A nanobody against a coil-containing phage protein

The target is the coil-containing protein of an unclassified Caudoviricetes phage, or possibly one domain of it: MKTSHKELLKQLSKDSHDYFEVTEGKHPELVEELNNLIQGEYVQLTINKRCYLVQQDTYDFVGYQTVTFTNLSTTKNLNLSDL

The starting nanobody, numbered sequentially along its chain: QVQLQESGGGLVQAGGSLTLSCAVSGLTSSTRALGWFRQAPGKEREFVAAIYVREGDTYYTDSVKGRFTISRDNAKNTVFLQMNSLKPEDTAVYYCAARVVRIIPSTGYPERSDYWGQGTQVTVSS

Folding the sequences together gives this model.
């Protein structure tokens, strides 16, 4: 991943810890890189020591493809061994 | 629940201007984006413009870039679409819309919901 794209993701994570989006309309190359990383329905990515669920958006509200970042550290994660 | 009410539509001559307004109620911190869509007779509804509530980033469909401007008045929860250099091709019903994203507490996944106004007619005569 391009250094400028890593710095952008760090800044976006800093500005919004819990959730943020990247759009093809503003960052087409970064969206292309992220699409290549997402080999299934999602990937997990650590940014600023926070683990994000990284997904393609299935709804096209802003007229451009969007990749969403959801902070898993603020959600309840269950282990089968705990149940 | 988010509620949206458009106003400001009407008949205008080509080359003219209109400002559309959208009164938005029920906004929460989960509201991610506000926008405008339009639907011409016999066509599918299409994206026109959007603004991200927190970041302030704006997006426009190519056919309106440089002519239309989306903006907000945060004090009144109002979204505007300034339409300049109007063309007959801009004739449509214009809808205000909102995207809400909630993180579902039990799963941690985002839930996306879109809300729509009733629409306002814009007619551009040649």
């Amino acid at each position: 991943m391009k250094t400028s794209h890593k710095e952008l993701l760090k800044q976006l994570s800093k500005d919004s810890h819990d959730y943020f989006e990247v759009t093809e309309g503003k960052h087409p190359e970064l969206v292309e890189e992220l699409n290549n990383l997402i080999q299934g329905e999602y990937v997990q990515l650590t940014i600023n020591k926070r683990c994000y669920l990284v997904q393609q958006d299935t709804y096209d509200f802003v007229g451009y493809q969007t990749v969403t970042f959801t902070n898993l550290s603020t959600t309840k994660n269950l282990n089968l061994s705990d149940l | 629940q988010v509620q949206l009410q458009e106003s400001g539509g009407g008949l205008v001559q080509a080359g003219g201007s209109l400002t559309l307004s959208c009164a938005v109620s029920g906004l929460t911190s989960s509201t991610r984006a506000l926008g405008w869509f339009r639907q011409a007779p016999g066509k599918e509804r299409e994206f026109v413009a959007a603004i991200y509530v927190r970041e302030g980033d704006t997006y426009y469909t190519d056919s309106v870039k440089g002519r239309f401007t989306i903006s907000r008045d945060n004090a009144k929860n109002t979204v505007f679409l300034q339409m300049n250099s109007l063309k007959p091709e801009d004739t449509a019903v214009y809808y205000c819309a909102a995207r809400v994203v909630r993180i579902i507490p039990s799963t941690g996944y985002p839930e996306r919901s879109d809300y729509w106004g009733q629409g306002t007619q814009v007619t551009v005569s040649s």

All structures and changes in binding described here come from computation, not experiment.

Against the starting design, the Ile103Tyr + Tyr109Glu variant loses on predicted affinity. In CDR3, Ile103 originally rests on target Thr70 and Tyr109 on target Leu53. Added bulk or a charge beside leucine could disturb these contacts, but the variant has no reliable pose to show which. Neither replacement is kept.

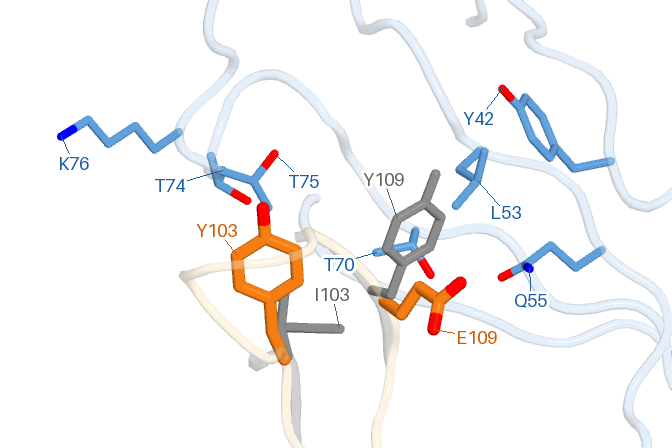
Ile103Tyr + Tyr109Glu laid onto the earlier pose near target Leu53 and Thr70, with old side chains gray, new ones orange and target residues blue. Only one of the repeated predictions is pictured each time, with dashes for its possible hydrogen bonds; some don't hold up in repeat predictions, and the text doesn't count them.

Tyr52Leu + Arg99Trp probably brings a loss in predicted affinity. Tyr52 in CDR2 hydrogen-bonds to target Glu21 and lies against target Thr23 and Val62, while Arg99 in CDR3 pairs with target Asp57. The new side chains cannot reproduce these polar links, though an uncertain pose leaves the cause open.

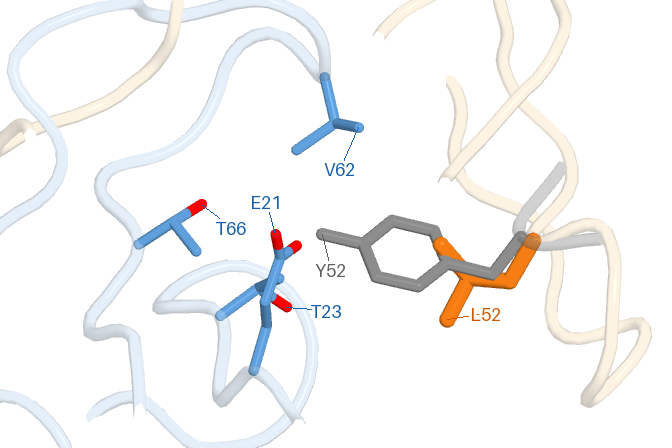
Tyr52Leu laid onto the earlier pose near target Glu21, Thr23 and Val62.

Following Tyr52Phe + Asp114Ala, the complex shows impaired binding in the prediction. Phenylalanine keeps the ring but lacks the hydroxyl for bonding to target Glu21, and Asp114 in CDR3 only grazes target Phe61 to begin with. No dependable pose emerges to separate the effects.

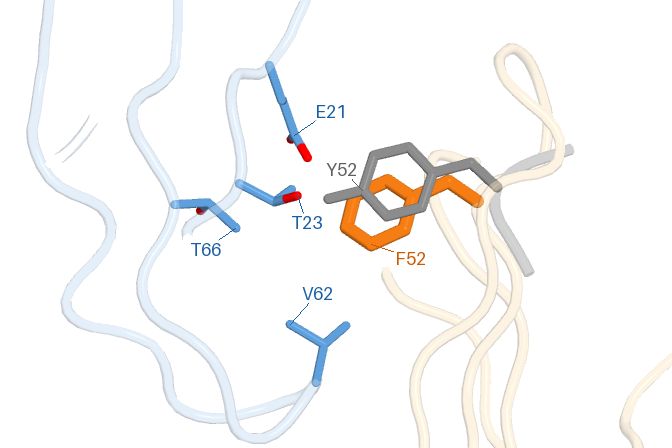
Tyr52Phe with target Glu21, Thr23 and Val62.

The Tyr59Leu + Ile103Met design is predicted to perform worse than the start. The binder's Tyr59, in CDR2, hydrogen-bonds to target Thr23 and covers target Gly25, Lys26 and Tyr64. The pose is unresolved, but leucine plausibly lacks the reach and polarity for this patch. Methionine's effect beside target Thr70 is unknown.

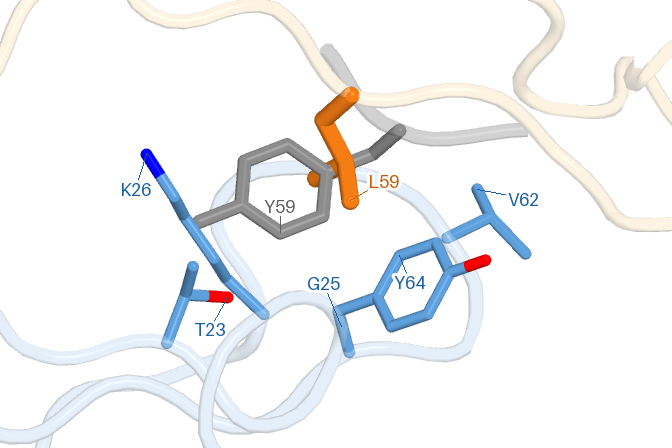
Tyr59Leu with target Thr23, Gly25, Lys26 and Tyr64.

The Ala50Val + Arg54Tyr variant roughly ties with the start on predicted affinity and is not adopted. Both positions lie in CDR2, where Ala50 touches target Val62 and Arg54 hydrogen-bonds to target Ser16. Without a trustworthy pose, the tie is weak evidence that either accepts a larger or different side chain.

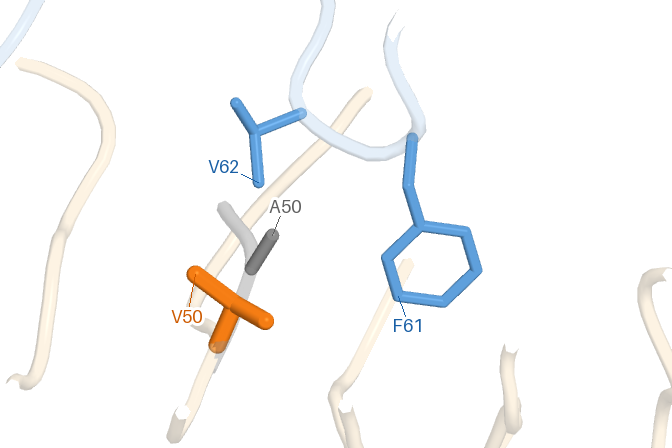
Ala50Val with target Phe61 and Val62.

For Tyr52Ala + Arg112Tyr, the prediction points to a loss in affinity. Alanine removes the ring at position 52, and tyrosine removes the CDR3 charge that pairs with target Asp57. Either could matter, and the variant cannot be placed with confidence.

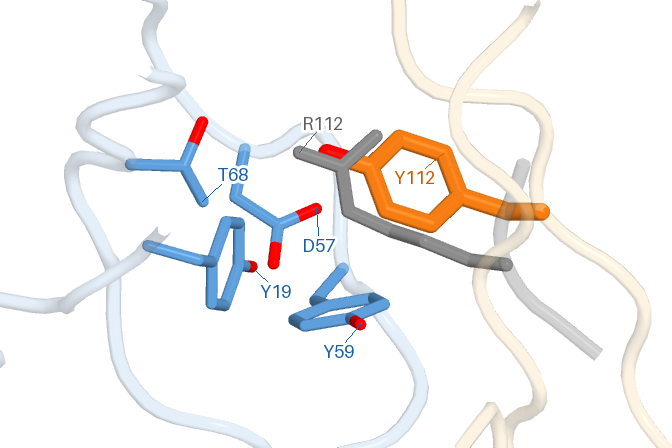
Arg112Tyr with target Tyr19, Asp57 and Thr68.

Following Arg99Glu + Pro110Val, both in CDR3, the complex shows improved predicted binding, and this becomes the best design so far. Glu99 gives up arginine's salt bridge to target Asp57 but hydrogen-bonds to the backbone of target Phe61, despite sitting near the like charge of target Asp60. Val110 settles against target Thr68, where proline made only glancing contacts. Meanwhile, Arg32 in CDR1 gains salt bridges to target Glu21 and Asp57, and Tyr52 loses its bond to that glutamate. The gain may reflect this wider rearrangement.

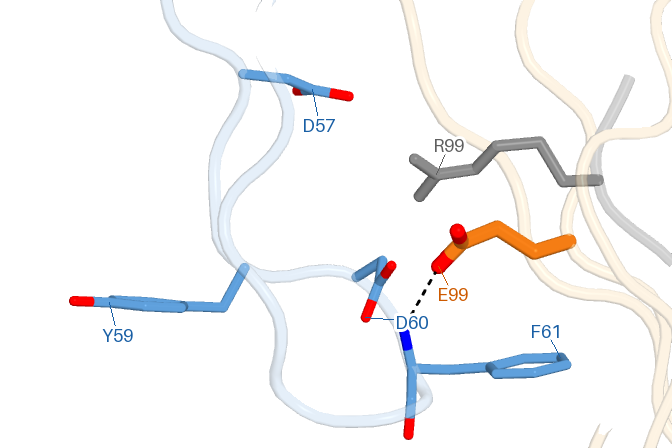
Arg99Glu with target Asp57, Tyr59, Asp60 and Phe61.

The Tyr52Phe + Tyr109Leu design is predicted to perform worse than the best design so far. Tyr52 now hydrogen-bonds to target Asp60, which phenylalanine can only lean against. Leu109 trades a hydrogen bond to target Glu41 for contact with target Tyr42 and Leu53. The binder's Tyr59 also loses its bonds to the backbone of target Gly25 and Lys26, so a loosened CDR2 may contribute.

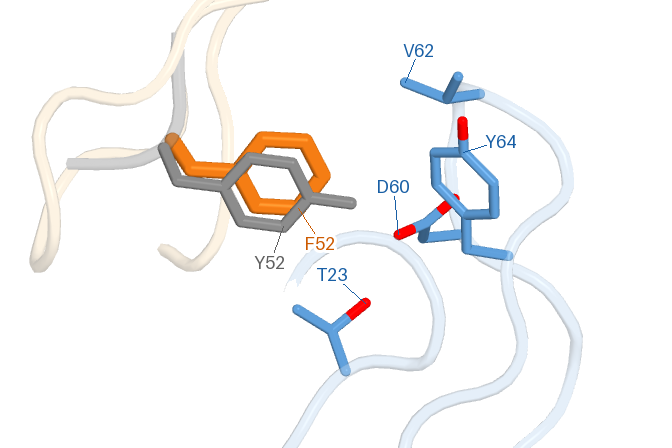
Tyr52Phe with target Thr23, Asp60 and Val62.

The Glu55Asp + Ile104Arg + Val110Pro variant loses on predicted affinity. Asp55 in CDR2 preserves the salt bridge to target Lys26, and position 104 in CDR3 has no lasting contact either way. Pro110 still meets target Thr68, but binder Gly108 loses its backbone bond to target Gln55. Proline may constrain the loop unfavorably, though its effect is not isolated.

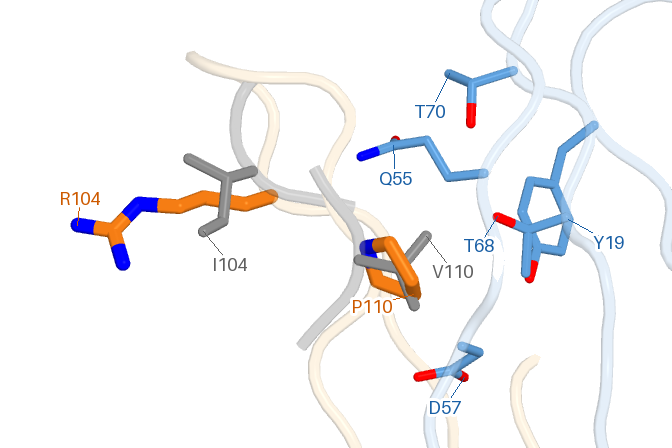
Val110Pro + Ile104Arg with target Gln55, Asp57 and Thr68.

Tyr52Ala + Ser106Tyr probably causes a large loss in predicted affinity. Alanine cannot maintain tyrosine's contacts with target Thr23, Asp60 and Val62, and a bulky ring replaces a CDR3 serine that had no stable partner. Lost contact and crowding are both possible, with no credible pose to decide between them.

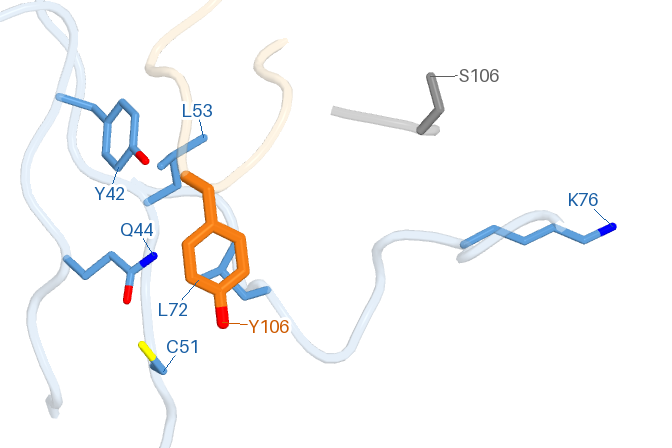
Ser106Tyr laid onto the earlier pose near target Tyr42, Leu53 and Lys76.

Following Tyr59Asn + Val101Arg, predicted binding is severely impaired and the pose becomes uncertain. Asparagine is polar but probably too short to bond to the backbone of target Gly25 and Lys26 while also covering target Tyr64. Arginine adds length and charge in CDR3, where valine only brushed target Tyr19 and Glu21.

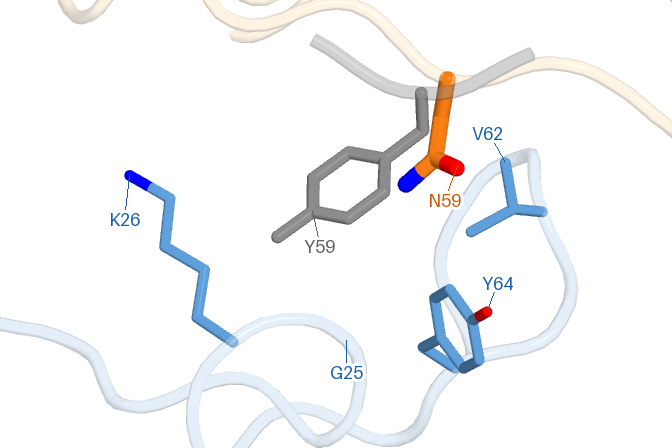
Tyr59Asn with target Gly25, Lys26 and Tyr64.

The Ser106Thr + Tyr109Leu design is predicted to perform better than the best design so far and takes its place. Thr106, one methyl group larger than serine, reaches target Leu78. Leu109 gives up the bond to target Glu41 and nestles against target Tyr42, Leu53 and Gln55, a plausible fit for a nonpolar side chain. The backbone bond to target Gln55 passes from Gly108 to Val110. Since Leu109 also appeared in a losing design with Phe52, its company evidently matters.

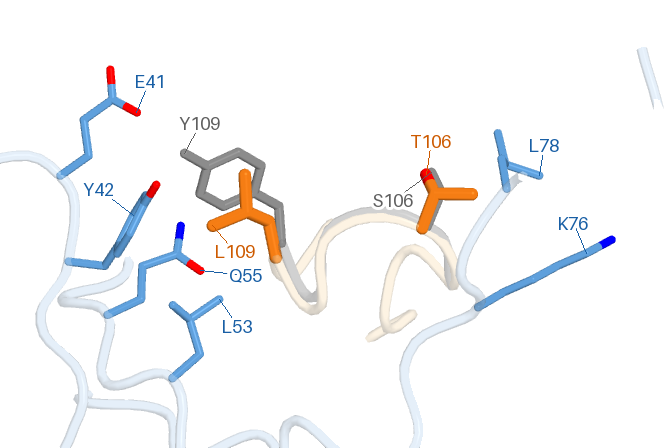
Tyr109Leu + Ser106Thr with target Tyr42, Leu53, Gln55 and Leu78.

The Ser30Arg + Asp114Thr variant wins on predicted affinity, and both replacements are carried forward. Arg30 in CDR1 only skims target Tyr19, whereas Thr114 makes fuller contact with target Phe61 than aspartate did. An uncharged side chain with a methyl group may suit that ring better. Binder Arg32 also switches its salt bridge from target Asp57 to Asp60.

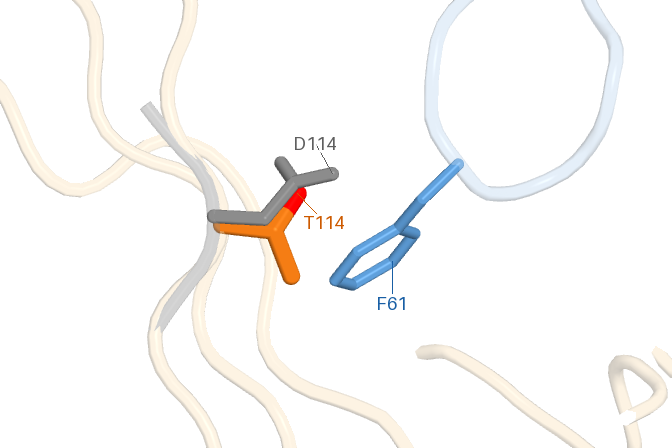
Asp114Thr with target Phe61.

The prediction for Asp57Pro + Tyr59Arg is a steep loss in affinity. Proline removes the salt bridge from the binder's Asp57, in CDR2, to target Lys26. Arg59 bonds to the backbone of target Val62, abandoning tyrosine's contacts with target Gly25, Lys26 and Tyr64. Together they appear to release this edge of the interface.

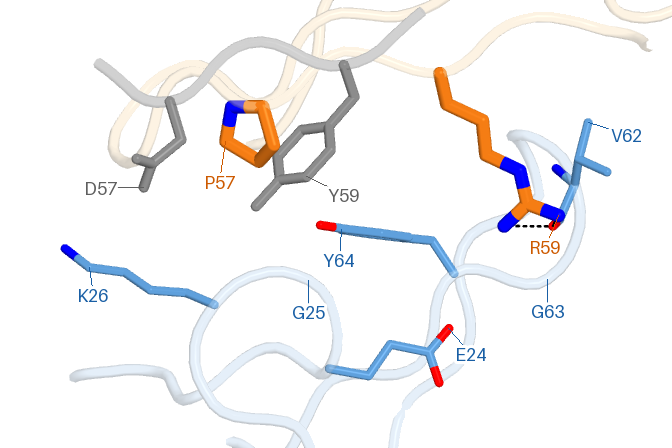
Tyr59Arg + Asp57Pro with target Gly25, Lys26, Val62 and Tyr64.

Following Tyr59Glu + Val110Leu, the complex shows greatly impaired predicted binding, with no well-defined pose. Glutamate offers neither tyrosine's ring nor its hydrogen-bond donor to the target backbone, and leucine may be too large beside target Thr68. The recurring losses on replacing binder Tyr59 suggest that it matters, although it is never changed alone.

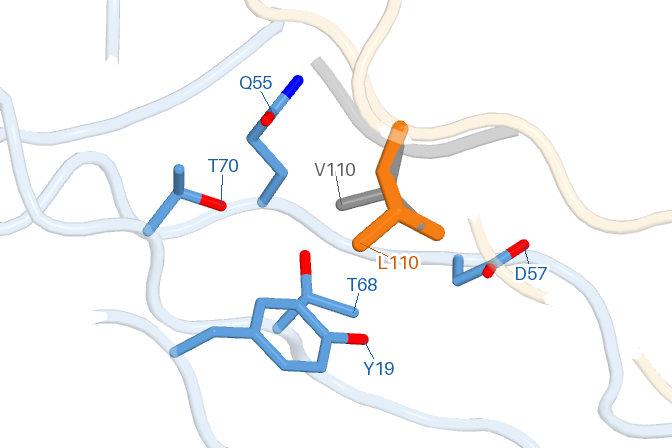
Val110Leu with target Tyr19, Gln55 and Thr68.

The Tyr52Leu + Arg54Lys + Ser113Phe design is predicted to outperform the best design so far and replaces it. The contacts explain little. Leu52 loses tyrosine's hold on target Thr23, Asp60 and Val62, Lys54 is at the fringe near target Ser16, and Phe113 in CDR3 finds no consistent partner. Elsewhere, Ala50 gains contact with target Phe61 and Arg112 pairs with target Glu21, while two polar links to target Lys26 disappear. Tyr52 is thus dispensable in this setting, despite the earlier losses.

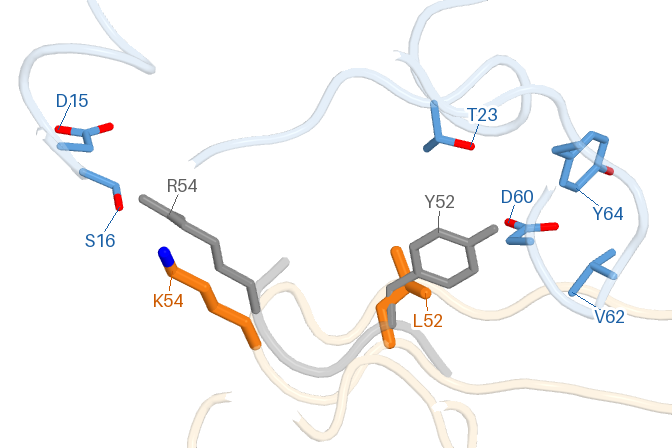
Tyr52Leu + Arg54Lys with target Ser16, Thr23, Asp60 and Val62.

The Arg30Met + Leu34Trp + Leu109Tyr variant loses heavily on predicted affinity. In CDR1, position 30 stays clear of the target and position 34 stays marginal to target Phe61. Tyr109 restores the bond to target Glu41 while keeping contact with target Tyr42 and Leu53. These contacts do not account for the loss. Position 34 usually points into a nanobody's core, so tryptophan might strain the fold.

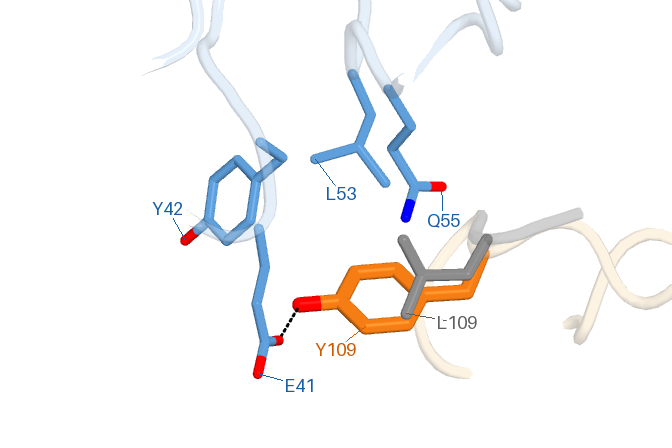
Leu109Tyr with target Glu41, Tyr42, Leu53 and Gln55.

The best design overall carries Ser30Arg + Tyr52Leu + Arg54Lys + Arg99Glu + Ser106Thr + Tyr109Leu + Pro110Val + Ser113Phe + Asp114Thr. It has a confidently modelled interface and is predicted to bind far better than the start.

Its sequence is: QVQLQESGGGLVQAGGSLTLSCAVSGLTSRTRALGWFRQAPGKEREFVAAILVKEGDTYYTDSVKGRFTISRDNAKNTVFLQMNSLKPEDTAVYYCAAEVVRIIPTTGLVERFTYWGQGTQVTVSS

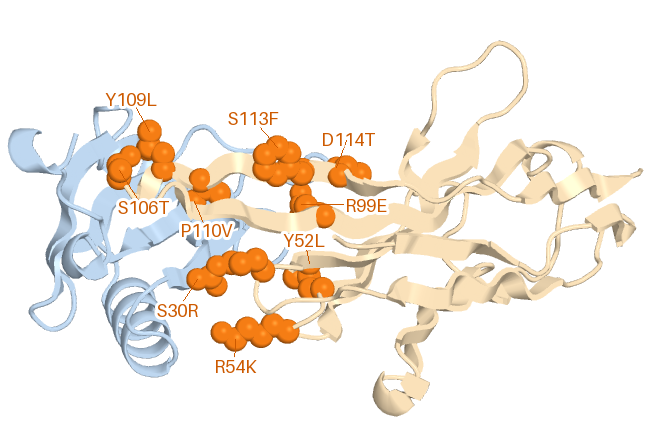
The final complex, with the target pale blue, the binder pale orange and side chains that differ from the start as orange spheres.

The predictions favor a binder that surrounds target Phe61 with small or nonpolar side chains, here Ala33, Phe37, Ala50 and Ala97, while Glu99 bonds to its backbone and Phe47 covers target Val62. Arginines at binder positions 32 and 112 complement target Glu21, with Arg32 also reaching target Asp60. In CDR2, the favored designs keep Asp57 opposite target Lys26 and Tyr59 against target Gly25 and Tyr64. Along CDR3, they use modest, largely nonpolar side chains: Ile103 on target Tyr19, Thr106 on target Leu78, Leu109 on target Tyr42 and Leu53, and Val110 on target Thr68. Backbone bonds to target Gln55, Thr70 and Lys76 help seat this loop.

The predictions most consistently disfavor replacing binder Tyr59. Proline at binder position 57, large rings at 34 or 106, arginine at 101, glutamate at 109 and proline or leucine at 110 also appear in losing comparisons. Because every design combines replacements, these are preferences among combinations, and the same side chain can fare differently once the rest of the interface changes.